# A minibinder for a cyclic nucleotide-binding domain-containing protein

The target is a cyclic nucleotide-binding domain-containing protein from Desulfobacter postgatei.

Target sequence, possibly a single domain: MLTNLQDLHDFLSRVPLFSSVPADQIQVIAGLFKKEFYHKGDIICRQDEPGDCMYVIRSGTVSVFKEADGEKIFVTELKRGDFFGEISLLLKASRNSTIEASLDVALFWHVMESEKPGSNQVLQFL

Starting binder: VSISEKEKIFLKALLPSLLPEIAYLYAFLRRASDSDGDDPRIEYYRERYGDYGEIFDIVARALQ

Modelled complex:
Amino acid sequence: MLTNLQDLHDFLSRVPLFSSVPADQIQVIAGLFKKEFYHKGDIICRQDEPGDCMYVIRSGTVSVFKEADGEKIFVTELKRGDFFGEISLLLKASRNSTIEASLDVALFWHVMESEKPGSNQVLQFL
Amino acid sequence: VSISEKEKIFLKALLPSLLPEIAYLYAFLRRASDSDGDDPRIEYYRERYGDYGEIFDIVARALQ
Repeated sequence: MLTNLQDLHDFLSRVPLFSSVPADQIQVIAGLFKKEFYHKGDIICRQDEPGDCMYVIRSGTVSVFKEADGEKIFVTELKRGDFFGEISLLLKASRNSTIEASLDVALFWHVMESEKPGSNQVLQFL
Repeated sequence: VSISEKEKIFLKALLPSLLPEIAYLYAFLRRASDSDGDDPRIEYYRERYGDYGEIFDIVARALQ
């Protein structure tokens, strides 16, 4: 239990995504994230489905696929420290790709609650 | 109240971290667009670049 929060804090303080963020703010951000596990072959995000959360990869790898004309086409692989799903979180938009665990994966994930479903989270910030 | 103070801290950390990604996508797409129109792999990056553009257009308008 304390290990999960400490692991998350230590991890987030070292990833490029938050590399310029002060340590006290990393503590706040760590409190927003939850841990999730996926097995190799699991689908984490499906293209064109609604999405409302983002993920940061703690361990393992995921493959990014673009689905077109009934084909699933490999685009790239993401690994420890990489993130995905941020666009869906920020714009409340459908997933633009399918994300599949290519190894067993541990993720940290966050969903932003909004008082107005479908609201642009960036506008609410501002 | 639309979002919590904790989520404001999160957004203030997240949004600037996307700028290097935008720069990478721009450079990548500039090279790719000279040779390719319909590659689904290029489409993936094109969509991401456009979505980032939408995000930061909203930010820019809000700052006026």

All structures and binding outcomes here are predicted rather than measured.

## The start of helix 1 and the face of helix 2

The first candidate carries S4R in helix 1, and much of the predicted affinity is lost. Binder S4 has no stable contact with the target, and the mutant cannot be placed reliably, so contacts do not explain the loss. The starting design remains the incumbent, the best so far.

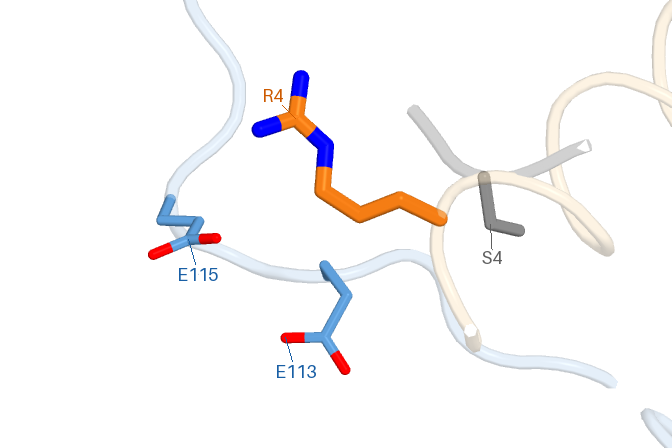
S4R near target E113 and E115, with the old side chain gray, the new one orange and target residues blue. In every panel, a dashed line is a polar contact in that particular model; some don't hold up in repeat predictions, and the text doesn't count them.

I3R leaves the design a far weaker predicted binder. Binder I3 rests against target Q124 and F125, whereas the arginine variant finds no convincing pose. In this background, a charged side chain may substitute poorly for that nonpolar contact.

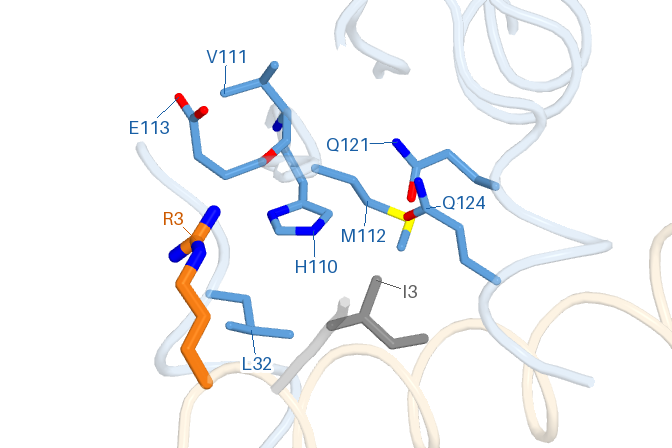
I3R, laid onto the earlier pose, near target L32, M112, E113 and Q124.

Predicted binding with Y45T, in helix 2, holds. Threonine gives up the tyrosine's contact with target V75, suggesting that this ring is dispensable. Elsewhere, binder L15 and I58 gain contacts near the target's C-terminus while A62 loses its own. The incumbent stays.

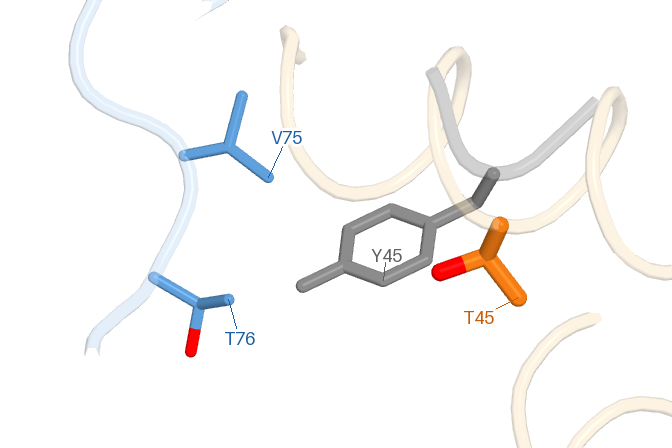
Y45T beside target V75 and T76.

As a result of R41S, computed affinity falls sharply. Binder R41, a turn earlier in helix 2, also lies against target V75, and the mutant has no dependable pose. Serine may be too short to replace the packing of arginine's aliphatic stem.

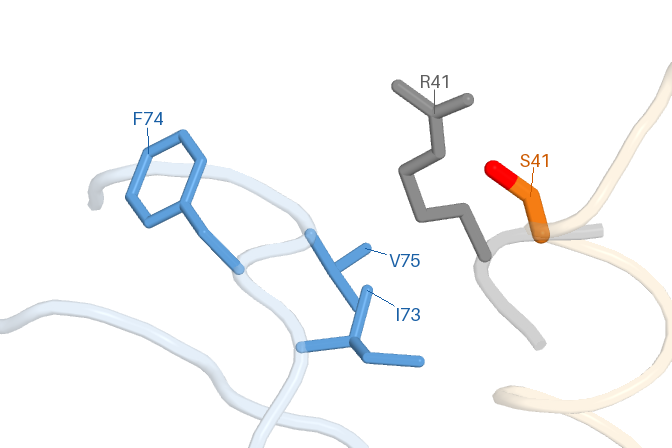
R41S, laid onto the earlier pose, beside target I73, F74 and V75.

Together, S2A, E7R, R41Q and I55R make a much weaker predicted binder, with no reliable placement. In the incumbent, S2 grazes target S114 and E115, E7 meets target M112, R41 meets target V75, and I55 sits against target L90 and L91. Reversing a charge or pushing arginine against leucines could each be costly, but neither is tested alone.

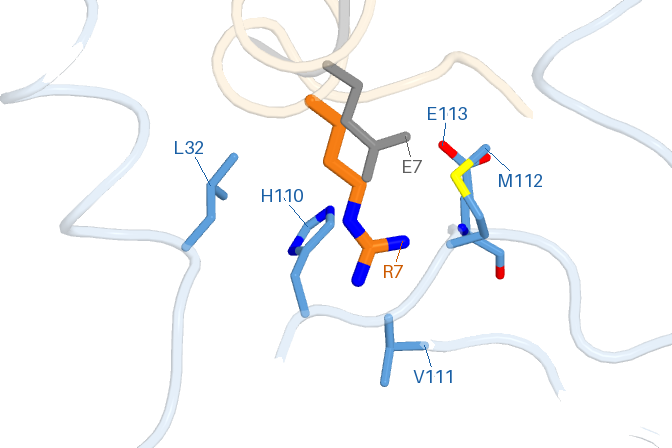
E7R near target H110, M112 and E113.

Modelled binding with I3L, F10S, Y44V and I55W worsens greatly, and no trustworthy complex emerges. Binder F10 normally fills a largely hydrophobic pocket formed by target F18, I29, L32, F33, M54, H110 and M112, which serine would presumably leave empty. The other mutations may share the blame: valine shrinks the side chain covering target V64 and V75, tryptophan may crowd target L90 and L91, and leucine reshapes the contact with target F125.

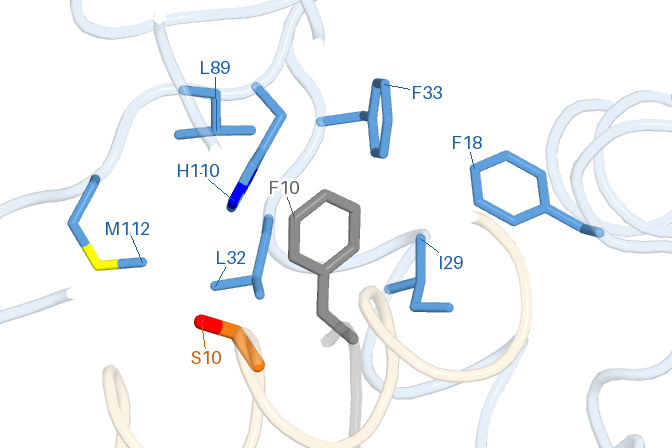
F10S among target F18, I29, L32, F33 and M112.

## The binder's periphery and the patch around target K66

As a result of V1M and G53N, predicted affinity is gained. Methionine at the binder's N-terminus only brushes target E115, as valine does, and position 53 in helix 2 has no lasting contact before or after. Binder L15 gains target L123 while binder A62 loses target L126, an exchange that does not clearly explain the gain. Both mutations pass into the new incumbent.

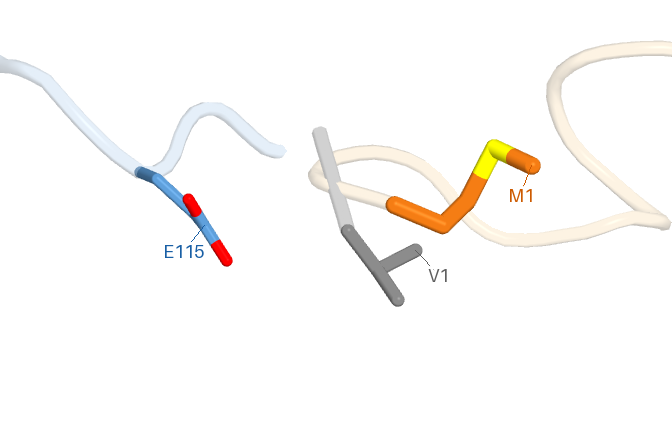
V1M beside target E115.

G37A, I42V, Y44W and Y45T leave a weaker predicted binder. Binder positions 37 and 42 stay out of the interface. The tryptophan keeps target V64 and V75 but trades S97 for K66, and the threonine again releases target V75. Although binder I55 gains target I87, binder F10 loses target I29 and L32, and L14 loses target M54. A loosening of helix 1 may therefore account for the decline.

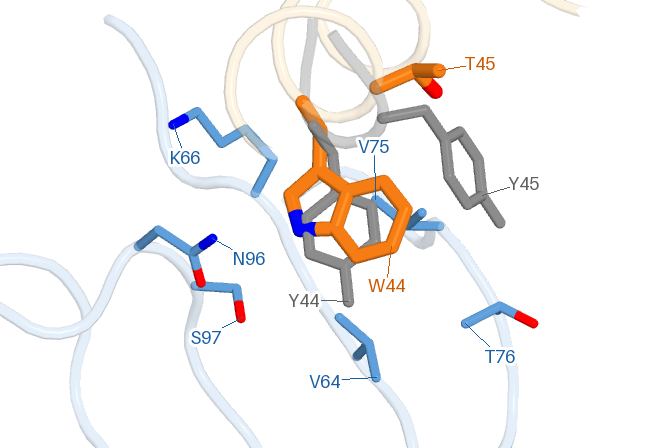
Y44W and Y45T near target V64, K66, V75 and S97.

Computed binding with E7L and E47D worsens severely, and the pose becomes uncertain. In the incumbent, E7 hydrogen-bonds to target H110, despite the like charge of target E113 nearby, and E47 forms a salt bridge with target K66. Leucine cannot make that hydrogen bond, and the shorter aspartate may not reach the lysine. Either could be responsible.

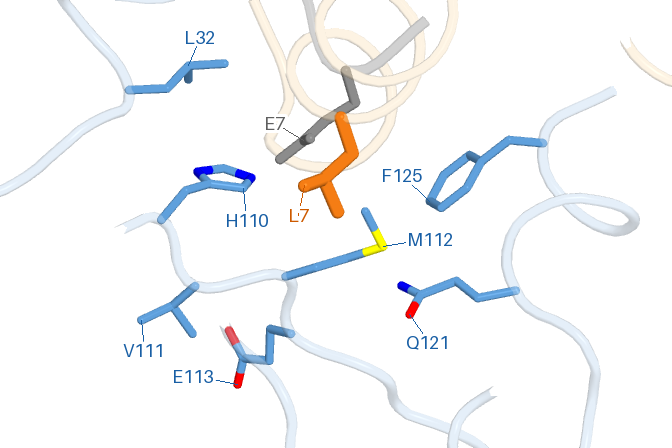
E7L near target H110, M112 and E113.

## The middle of helix 1 and the connecting loop

As a result of A13S, predicted affinity is lost. Binder A13 nestles against target F18 and V21, whereas serine only skims target V21 and I29. A hydroxyl probably suits this small nonpolar site less well than a bare methyl group, and alanine is retained.

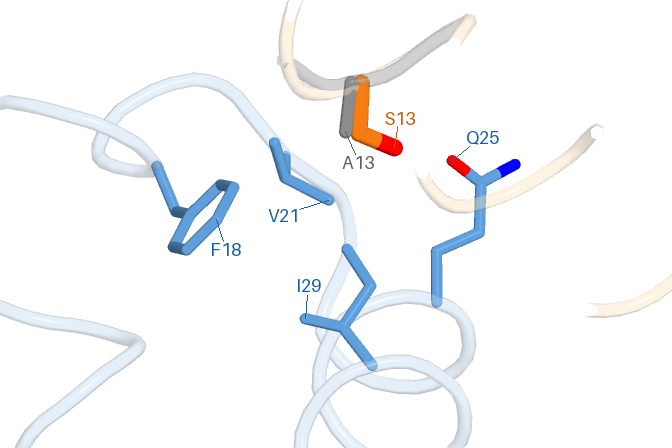
A13S among target F18, V21, Q25 and I29.

S17G makes the design a stronger predicted binder and enters the incumbent. Binder S17 touches target L17 and hydrogen-bonds to its backbone, while glycine hardly reaches it. In exchange, binder L14, L18 and I55 gain contacts with target F18, E86 and I87, respectively. Removing the side chain may let the helices settle in a way that outweighs the lost bond.

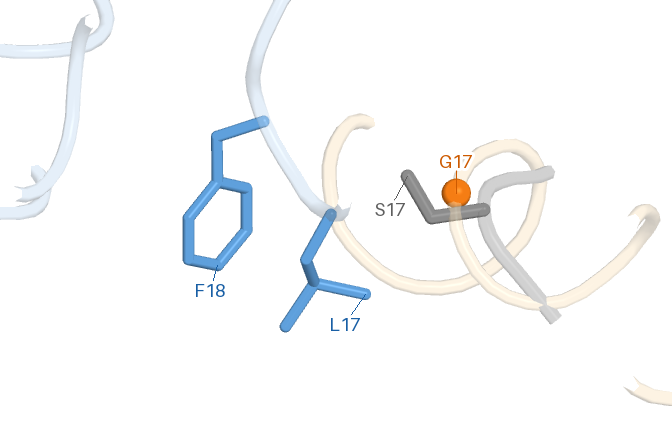
S17G beside target L17 and F18.

Expected binding with D39K holds, and the incumbent is unchanged. Neither side chain at this binder loop position steadily engages the target, which may be why the charge reversal is tolerated. Binder I3 picks up target V122 as Y45 lets go of target V75.

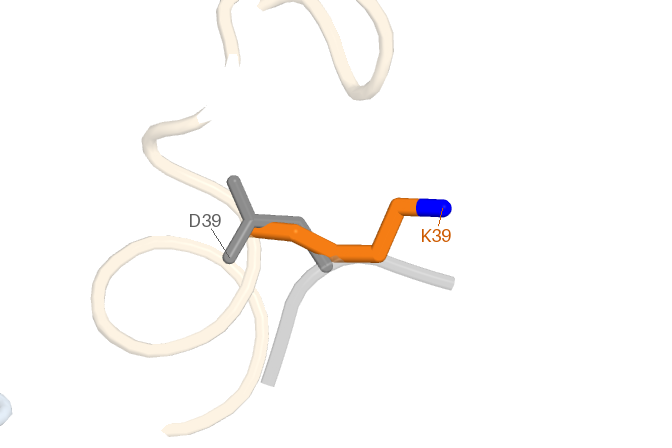
D39K, with no target residue close enough to be drawn.

As a result of E7D, L11I, L14G and L15S, computed affinity drops steeply, with no credible pose. In the incumbent, E7 hydrogen-bonds to target H110 and the E113 backbone. Binder L11 meets target M112, V122 and L126; L14 meets target L17, F18, M54 and L90; and L15 meets target L123 and L126. Glycine and serine would strip away much of this hydrophobic face, although the individual effects cannot be separated.

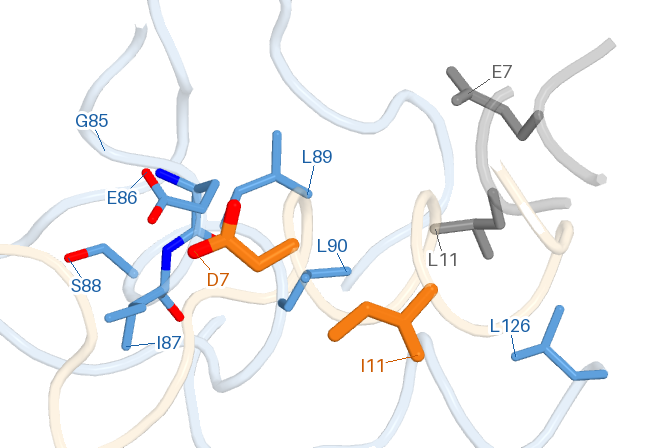
E7D and L11I, laid onto the earlier pose, with target E86, I87, L90 and L126.

L11F, K12I, G17M and L18P yield a far weaker predicted binder whose position is unresolved. Binder K12 and G17 make only glancing contacts, but L11 is well packed and L18 lies against target F83 and E86. Proline may distort helix 1, and the added bulk at binder positions 11 and 17 may not fit.

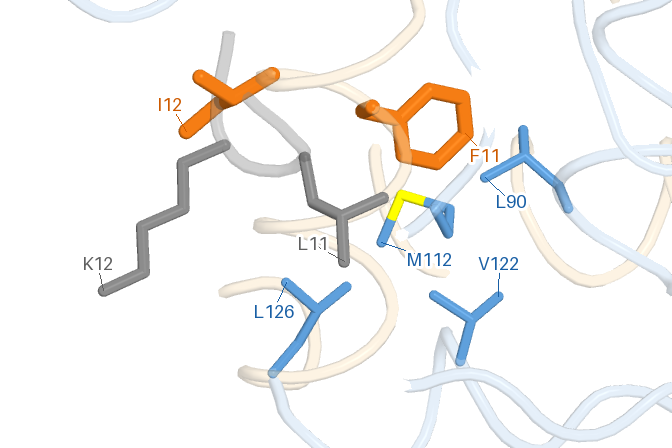
L11F and K12I, laid onto the earlier pose, near target L90, M112, V122 and L126.

Predicted binding with L18V worsens greatly, again without a reliable pose. Valine is still hydrophobic, but it is shorter, β-branched and less favorable in a helix. The binder may need leucine's reach toward target F83 and E86, its support of helix 1, or both.

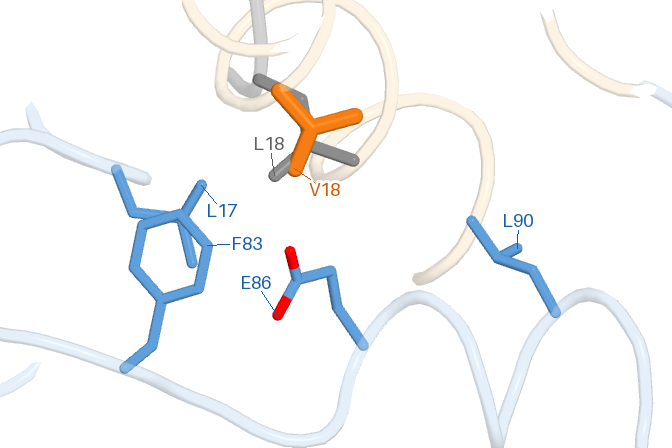
L18V near target L17, F83, E86 and L90.

## The length of helix 2 and the ends of the binder

As a result of R41L and E54P, much of the modelled affinity is lost. Leucine keeps target V75 and adds T76, while proline retains little of the glutamate's contact with target L91. Binder D51 also loses target L91, and Y45 loses target V75. Proline within helix 2 is the likelier cause, though it is not tested alone.

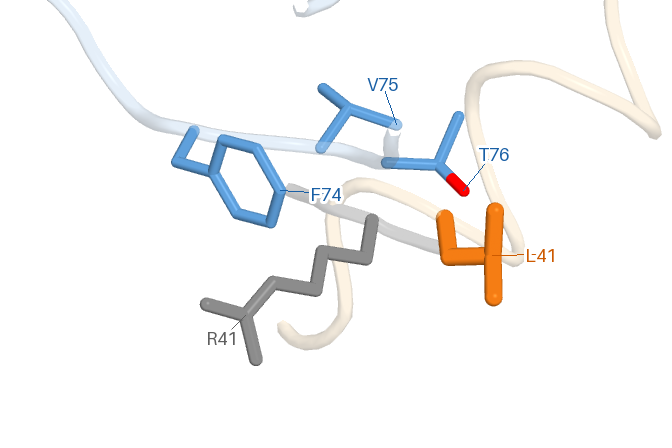
R41L beside target F74, V75 and T76.

I3R, R41L, I58T and A62L leave a stronger predicted binder, which becomes the incumbent. Where binder I3 touches target M112 and F125, arginine lies along target L32, hydrogen-bonds to the target V111 backbone and forms a salt bridge with target E113. Binder position 41 shifts from target V75 to T76, T58 keeps target L123 but loses N120, and L62 turns a marginal contact into packing against target L123 and Q124. Binder E47 gains target N96, while binder L18, Y45 and D51 shed some packing. No single mutation can be credited, and since I3R alone is strongly unfavorable in the starting design, its effect appears to depend on the surrounding sequence.

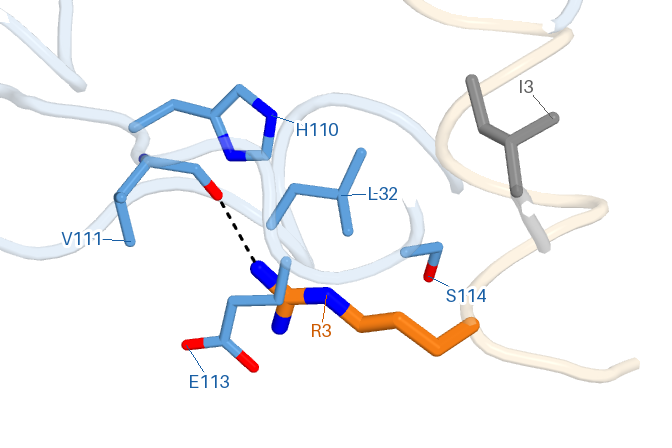
I3R, with the old binder laid onto the new pose, near target L32, V111 and E113.

## The whole interface

This incumbent is the best design overall and is predicted to bind far better than the start. It carries V1M, I3R, S17G, R41L, G53N, I58T and A62L.

Final binder: MSRSEKEKIFLKALLPGLLPEIAYLYAFLRRASDSDGDDPLIEYYRERYGDYNEIFDTVARLLQ

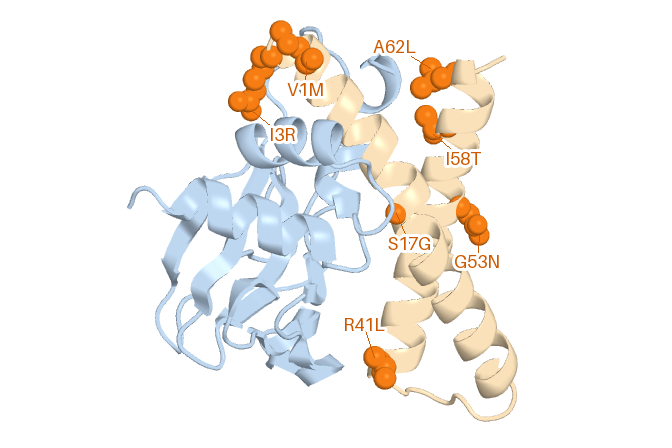
The final complex, with the target pale blue, the binder pale orange and side chains that differ from the start as orange spheres.

The predictions favor a hydrophobic face on binder helix 1: an aromatic F10 in the pocket around target F18 and M112, and leucines at 11, 14, 15 and 18. Small residues suit the adjoining binder positions, with alanine preferred to serine at 13 and glycine to serine at 17. At the edge, binder E7 supplies hydrogen bonds and, in the final background, R3 pairs with target E113.

On helix 2, the favored design sets Y44 against target V64 and V75, I55 against target I87, L90 and L91, and V59 and L62 against target L123. Complementary polar groups accompany this packing, with binder E47 facing target K66, and binder R48 and Y52 facing target E86. Binder positions 39 and 45 tolerate the changes tried.

The predictions disfavor arginine at binder position 4, valine at 18 and serine at 41. Less certainly, because the evidence comes from combined mutations, they also argue against prolines within the helices, replacing binder E7, and polar substitutions in the hydrophobic face.